Substitutions in an antibody Fv designed against a Hamadaea glyoxalase family protein

The binder covered a surface of the target, a Hamadaea glyoxalase/bleomycin resistance/dioxygenase family protein, where a hydrophobic helical patch adjoined loops bearing several acidic residues. All structures and effects on binding were computed rather than measured.

Target sequence: MFRDPFPIFLTDDITVMTAFYRDLLGFGETYRFPPSHEDEPEFVVLSLGGAQFGFGRAGSVPLHGRLRSLETGNRVEVCVYTDDVDEAVAMLRDHGTPVLFEPADQPWGERAAYVADPDGNPVLIVARI

Starting design: VH: EVQLVESGGGLVQPGGSLRLSCAASGFTVKFYRIHWVRQSPGKGLEWVARILHLYDSTRYADSVKGRFTISADTSKNTAYLQMNSLRAEDTAIYYCSRIPQVGNRALDYWGQGTLVTVSS VL: DIQMTQSPILLSASVGDRVTITCRASQDIGSNLAWYQQRTNGSPRLLIYSASNLHSGVPSRFSGSRSGTDFTLTISSLQPEDIADYYCQQTFIFPRTFGAGTKVEIK

Predicted starting complex, target first:
Amino acid sequence: MFRDPFPIFLTDDITVMTAFYRDLLGFGETYRFPPSHEDEPEFVVLSLGGAQFGFGRAGSVPLHGRLRSLETGNRVEVCVYTDDVDEAVAMLRDHGTPVLFEPADQPWGERAAYVADPDGNPVLIVARI
Amino acid sequence: EVQLVESGGGLVQPGGSLRLSCAASGFTVKFYRIHWVRQSPGKGLEWVARILHLYDSTRYADSVKGRFTISADTSKNTAYLQMNSLRAEDTAIYYCSRIPQVGNRALDYWGQGTLVTVSS
Amino acid sequence: DIQMTQSPILLSASVGDRVTITCRASQDIGSNLAWYQQRTNGSPRLLIYSASNLHSGVPSRFSGSRSGTDFTLTISSLQPEDIADYYCQQTFIFPRTFGAGTKVEIK
Repeated sequence: MFRDPFPIFLTDDITVMTAFYRDLLGFGETYRFPPSHEDEPEFVVLSLGGAQFGFGRAGSVPLHGRLRSLETGNRVEVCVYTDDVDEAVAMLRDHGTPVLFEPADQPWGERAAYVADPDGNPVLIVARI
Repeated sequence: EVQLVESGGGLVQPGGSLRLSCAASGFTVKFYRIHWVRQSPGKGLEWVARILHLYDSTRYADSVKGRFTISADTSKNTAYLQMNSLRAEDTAIYYCSRIPQVGNRALDYWGQGTLVTVSS
Repeated sequence: DIQMTQSPILLSASVGDRVTITCRASQDIGSNLAWYQQRTNGSPRLLIYSASNLHSGVPSRFSGSRSGTDFTLTISSLQPEDIADYYCQQTFIFPRTFGAGTKVEIK
């Protein structure tokens, strides 16, 4: 029996990735290994609204070294809802976040934009029209 | 036009200190990963340190940890490498370079380098 | 640390020749590999990123390829201005590591 699925992104900048999602997107940190703040963490879990993401340090253990992280193009993206896409993108831009696609109304009835996280992964910022 | 200009190299005795500067133009240092890479006849190209100032994030090669400090001054759009307790094996040409914000992880622009010589 | 083994150390070829330089990673790095050119008294210049992508402004005679942990830089028709040292670099994890270099010269 399977339970509690969540995606894990492998990164060599785990502290920087955590700061983006926690401090700019409002995720809460729910787990850290090792628990000390003196060293770069090996693994971090963030949550927002009941959804969880994990970050694992690329190449930190033999298992991670067998996986091809960061190799291919954008096969996965993060999607977050917000009340005002234009306001969210403006705030992210002011904090140095690259904007990949400016806010625009989409055919499926939502307003959407893309920004890049510190590893360059696309993050879809979206609201219902 | 993106440019990086290193300065501050010179001759110094073992145990001495130097501070290298990497003046940037055509982009904002705060938002980019800035790397120092050194080149010597004995070790070739060797990565030394990286800063991403926006997140106060720094990384160092094991050979320089505890002796070197990378930093940036956003008001001057300049990155620095403070080198303390210098050793003969630190003799090299020091380059600063950057990684683009998106797309790839390669060092896309390099300065012309500044020579550091550590000898008695 | 990931060791990058580059070969040959020295390559002599004639103008117009097809030139191939290889680089092997000590572990799987995916396509996280860059190639740099350094002319005499010059700084490194990015040629190829992500194993096979040509950097802006680089002549199309340069190309890169990957097979597992083996990476290849190819110059399809060597020109006199291609006399330089060539380096690979893995961009997967810290510390970033470089190959020892390949000197390309005209015989």

Binder residues are marked HC (heavy chain) or LC (light chain), and unmarked residues belong to the target. Numbering is sequential along each chain. Each design was built on and compared with the best so far, termed the working design.

Design 1. HC L52F and HC L54Q replaced two CDR-H2 leucines, of which the first lay against target Val16 and the second grazed His95. The pair was predicted to be favorable for binding and was carried forward. HC Phe52 kept the Val16 contact, while HC Gln54 hydrogen-bonded to the His95 backbone. The new bond, the larger hydrophobic side chain, or both may have contributed.

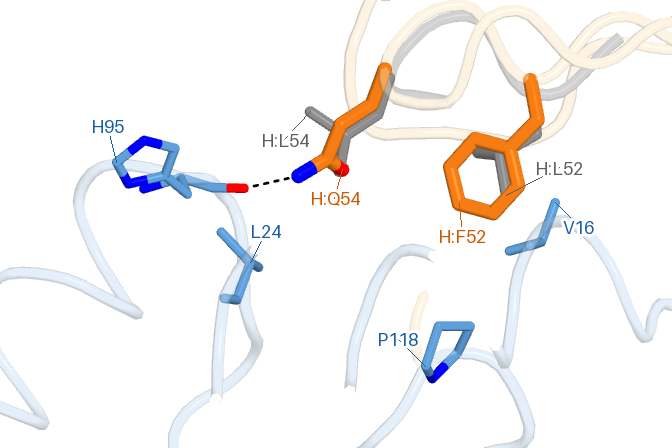
HC L52F and HC L54Q near Val16, Leu24, His95 and Pro118, with old side chains gray, new ones orange and target residues blue. Dashes in these pictures mark polar contacts in a single prediction; the text follows the consensus of the predictions, so the two can differ.

Design 2. HC S57G removed a CDR-H2 side chain bordering Asp13 and Val16, and LC N32R replaced a CDR-L1 residue in marginal contact with Ser69 and Glu71. Predicted binding surpassed that of the working design, and both substitutions were retained. Neither new residue made a firm contact in this model, but HC Gln54 settled against His95 and HC Tyr55 reached Leu24. Glycine may have let CDR-H2 fit more closely, and arginine may have complemented the acidic surface.

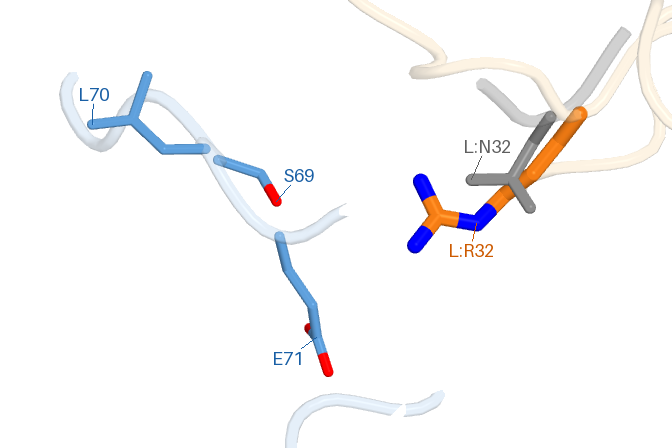
LC N32R beside target Ser69, Leu70 and Glu71.

Design 3. HC G57Y replaced the glycine skirting Val16, and LC F92I replaced a CDR-L3 ring resting on Ala58 and Gly59. Computationally, this variant bound unfavorably compared with the working design and was discarded. HC Tyr57 contacted Thr15 and Val16 and hydrogen-bonded to Glu40, but the packing gained in design 2 disappeared, and LC Ile92 and LC Ile93 both lacked contact with Ala58. These losses apparently outweighed the gains.

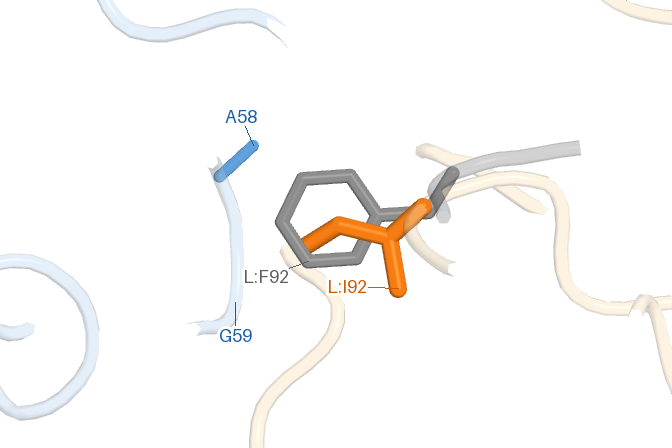
LC F92I beside target Ala58 and Gly59.

Design 4. HC F52L and HC G57S restored the starting residues next to Val16, while HC H53L and HC D108E altered positions without stable target contacts. The combination was predicted to be unfavorable for binding and was not kept. HC Leu52 still met Val16, but HC Gln54 no longer packed against His95, nor HC Tyr55 against Leu24, suggesting a looser fit of CDR-H2.

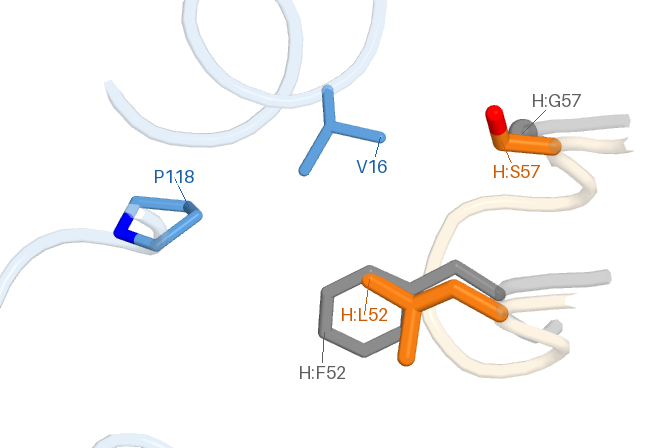
HC F52L and HC G57S with target Val16 and Pro118.

Design 5. HC R105K changed a CDR-H3 residue paired with Asp119, and LC F92Y added a hydroxyl to the ring on Ala58 and Gly59. They were accompanied by HC I99T and LC N53T, at positions lacking persistent contacts. Modelled binding surpassed that of the working design, and all four were adopted. HC Lys105 formed salt bridges with both Asp12 and Asp119, and LC Tyr92 kept its packing while hydrogen-bonding to the Gly59 backbone. CDR-L1 also gained hydrogen bonds to Ser69 and Glu71. Together, these plausibly outweighed the loss of a salt bridge from HC Arg33 to Asp13 and of the Leu24 contact.

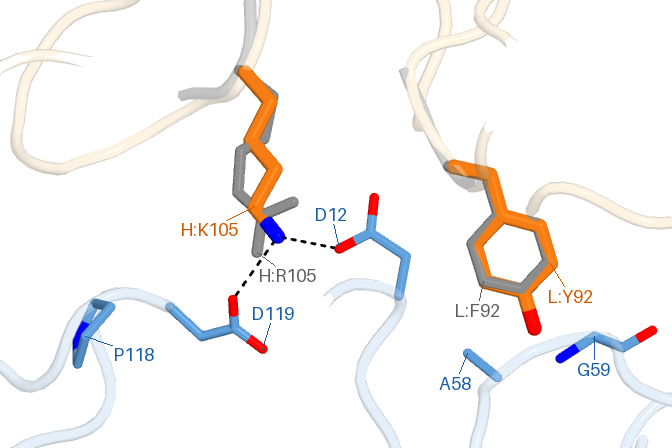
LC F92Y and HC R105K with target Asp12, Ala58, Gly59 and Asp119.

Design 6. HC R33S shortened a CDR-H1 side chain hydrogen-bonded to the Pro118 backbone, and LC F94I replaced a CDR-L3 ring lying against Asp12. Computationally, the variant bound less favorably than the working design and was set aside. LC Ile94 made a backbone hydrogen bond to Asp12, whereas HC Ser33 had no lasting contact, probably because serine was too short to reach Pro118.

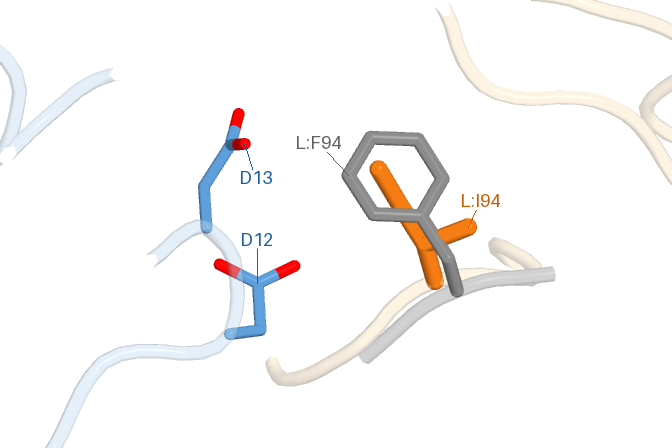
LC F94I beside target Asp12 and Asp13.

Design 7. HC F52W and LC F94V changed the rings on Val16 and Asp12, while LC D28K and LC S31G replaced the CDR-L1 hydrogen-bond partners of Ser69 and Glu71, respectively. The set was predicted to be strongly unfavorable for binding and was dropped. HC Trp52 additionally reached Pro118 and LC Val94 stayed on Asp12, but both CDR-L1 positions lost their hydrogen bonds, and HC Lys105 lost its bridge to Asp12. The extra packing evidently did not compensate.

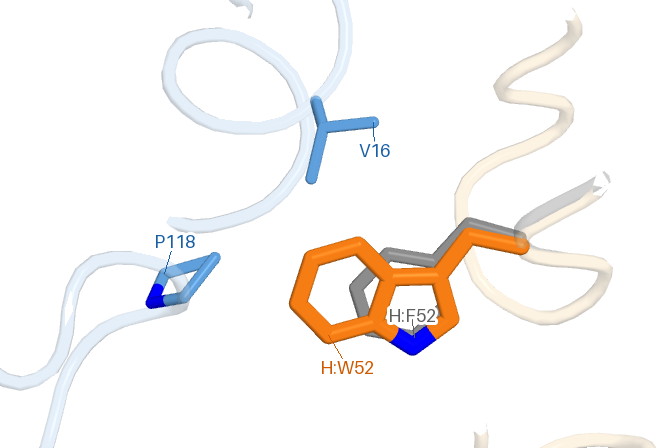
HC F52W with target Val16 and Pro118.

Design 8. In CDR-H3, HC V102I enlarged a side chain resting on Pro98, and HC L107F changed one with no consistent target contact. Predicted binding resembled that of the working design, which was left unchanged. HC Ile102 still met Pro98, HC Phe107 found no partner, and HC Tyr55 regained Leu24. The added bulk appeared to be tolerated without benefit.

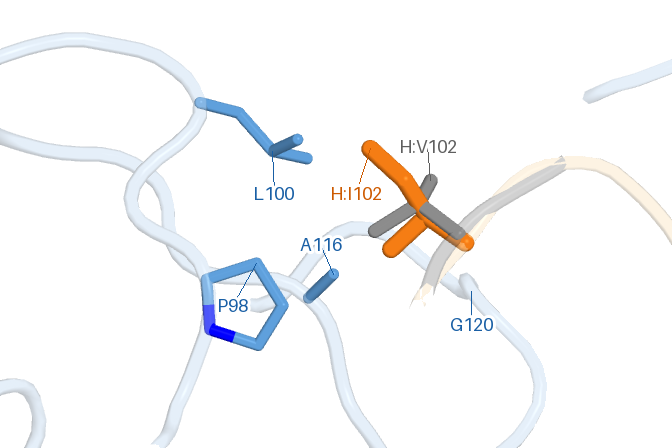
HC V102I near target Pro98, Leu100 and Ala116.

Design 9. HC R33T and LC S31Y replaced residues hydrogen-bonded to Pro118 and Glu71, while HC F52I and HC V102I altered those lying on Val16 and Pro98. Computationally, this variant bound far less favorably than the working design and was rejected. It could not be placed reliably on the target, so no contacts were available to explain the result.

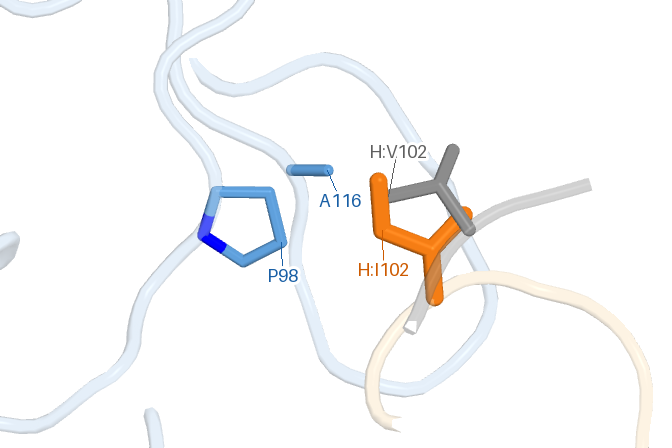
HC V102I with target Pro98 and Ala116.

Design 10. HC R33L, HC R59Y, HC Q101R and LC Y92A replaced residues hydrogen-bonded to the target backbone at Pro118, Asp12, Gly96 and Gly59, respectively. HC Arg59, in CDR-H2, had also formed salt bridges with Asp13 and Glu40. The substitutions were predicted to be highly unfavorable for binding and were not retained. The modelled complex was too uncertain to interpret, although removing polar anchors from four loops at once was a plausible cause.

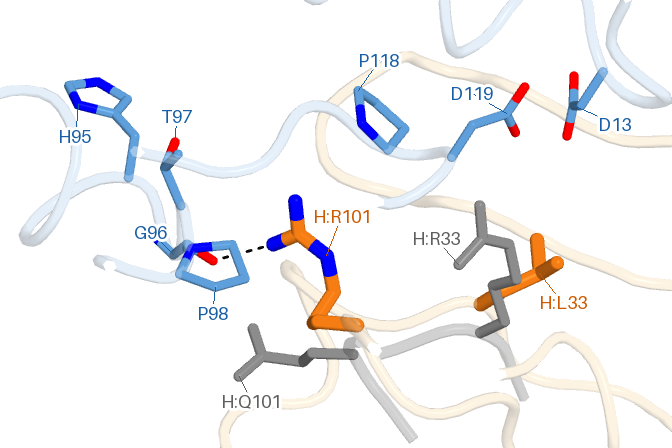
HC Q101R and HC R33L near target Asp13, Gly96, Pro98 and Pro118.

Design 11. HC R33I replaced the arginine bonded to Pro118, and LC Q27K changed a CDR-L1 residue that only brushed Gly59. Predicted binding trailed far behind that of the working design, and neither substitution was kept. LC Lys27 remained peripheral, HC Ile33 made no stable contact, and HC Arg59 lost its bridges to Asp13 and Glu40. HC Arg33 may therefore have helped to position neighboring contacts as well as making its own.

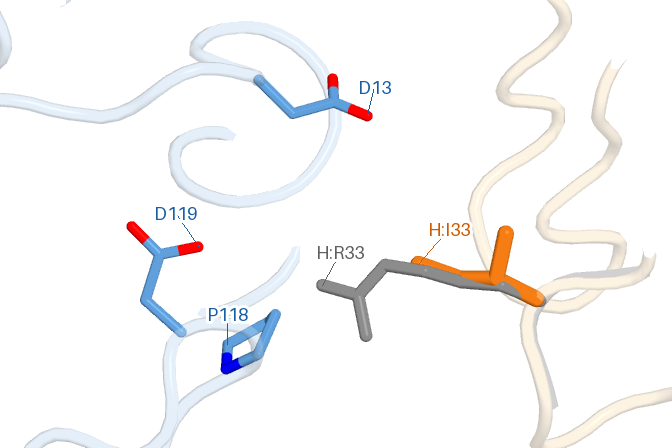
HC R33I with target Asp13, Pro118 and Asp119.

Design 12. HC R33T replaced the same arginine, and LC G30A added a methyl group in CDR-L1 at the fringe of Ser69 and Glu71. Computationally, the variant bound much less favorably than the working design and was discarded. HC Thr33 did not engage the target, and LC Ala30 only grazed Ser69. Contacts were also lost from HC Arg59 to Asp13, LC Arg32 to Ser69 and, in packing, LC Tyr92 to Gly59. Removing a long, cationic hydrogen-bond donor was again a likely cause, though the alanine may have contributed.

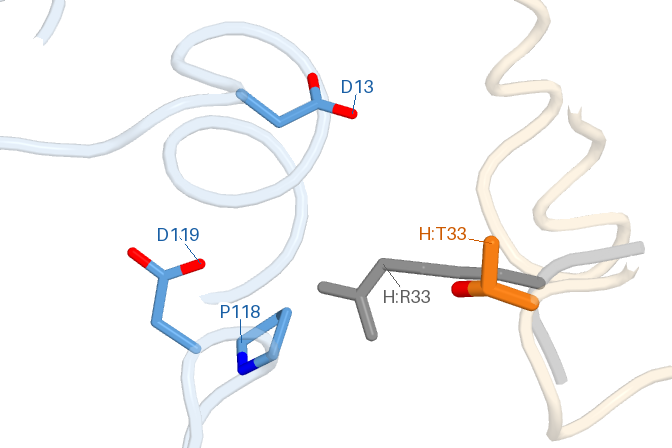
HC R33T with target Asp13, Pro118 and Asp119.

Design 13. HC F31L changed a CDR-H1 ring covering His95 and Gly96, and HC F52Y the ring on Val16. LC D28P replaced a hydrogen-bond partner of Ser69, and LC R96K a CDR-L3 residue paired with Asp12. The combination was predicted to be unfavorable for binding and was dropped. The Val16 contact and Asp12 salt bridge survived, but HC Leu31 lost His95, LC Pro28 lost Ser69, and LC Ser31 lost a hydrogen bond to Glu71. Reduced packing and a disturbed CDR-L1 could each have been responsible.

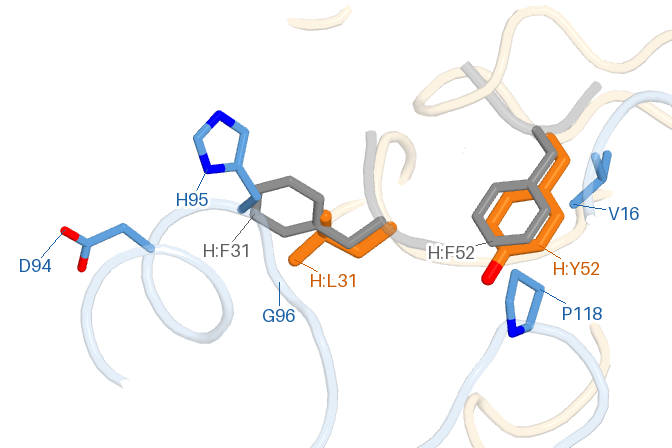
HC F31L and HC F52Y near target Val16, His95, Gly96 and Pro118.

Design 14. HC Q54L and LC R32L replaced residues hydrogen-bonded to His95 and Ser69. HC G57N added a side chain close to Val16, and LC G30D one close to Ser69 and Glu71. Modelled binding fell far short of that of the working design, which was retained. HC Asn57 met Val16 and LC Asp30 bonded to Ser69, but neither leucine preserved the original hydrogen bond, and LC Asp28 lost Ser69. Making CDR-L1 more negative near Glu71 may have added to the cost.

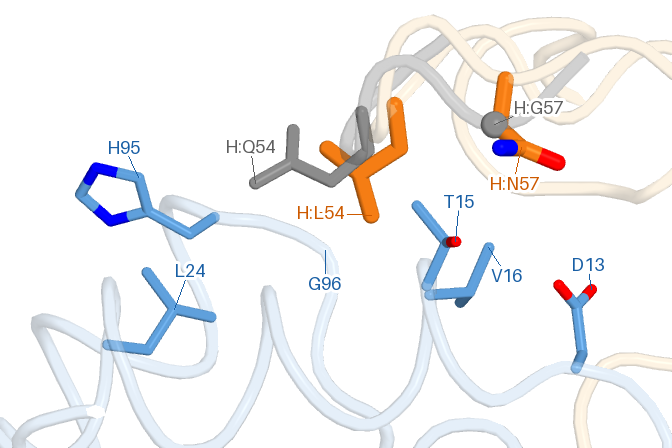
HC Q54L and HC G57N near target Thr15, Val16, Leu24 and His95.

Design 5 was the best overall, with predicted binding far better than that of the starting design and a confidently modelled interface. It carried HC L52F, L54Q, S57G, I99T and R105K, and LC N32R, N53T and F92Y.

Final design: VH: EVQLVESGGGLVQPGGSLRLSCAASGFTVKFYRIHWVRQSPGKGLEWVARIFHQYDGTRYADSVKGRFTISADTSKNTAYLQMNSLRAEDTAIYYCSRTPQVGNKALDYWGQGTLVTVSS VL: DIQMTQSPILLSASVGDRVTITCRASQDIGSRLAWYQQRTNGSPRLLIYSASTLHSGVPSRFSGSRSGTDFTLTISSLQPEDIADYYCQQTYIFPRTFGAGTKVEIK

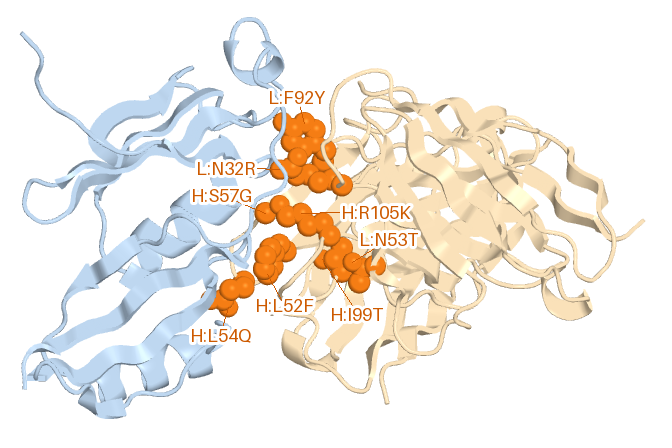
The final complex, with the target pale blue, the binder pale orange and side chains that differ from the start shown as orange spheres.

The predictions favored a binder that met the target's acidic residues with positive charge: HC Arg50 at Asp13, HC Arg59 at Asp13 and Glu40, HC Lys105 at Asp12 and Asp119, LC Arg96 at Asp12, and the framework residue LC Arg66 at Glu71. Aromatic HC Phe52 and HC Tyr55 covered the hydrophobic patch around Val16, while HC Phe31 and HC Val102 lay along the loop from His95 to Pro98. Side chains able to hydrogen-bond to exposed target backbone, notably HC Arg33, HC Gln54, HC Gln101 and LC Tyr92, completed the interface together with polar CDR-L1 contacts to Ser69 and Glu71.

The predictions disfavored every design that replaced HC Arg33, placed a side chain back on HC Gly57, removed the ring at LC position 92, or replaced LC Asp28 or LC Ser31. Because no substitution was tested alone, these preferences remained inferences, with arginine at HC position 33 the best supported. Extra packing was not favored when it came with the loss of established hydrogen bonds and salt bridges.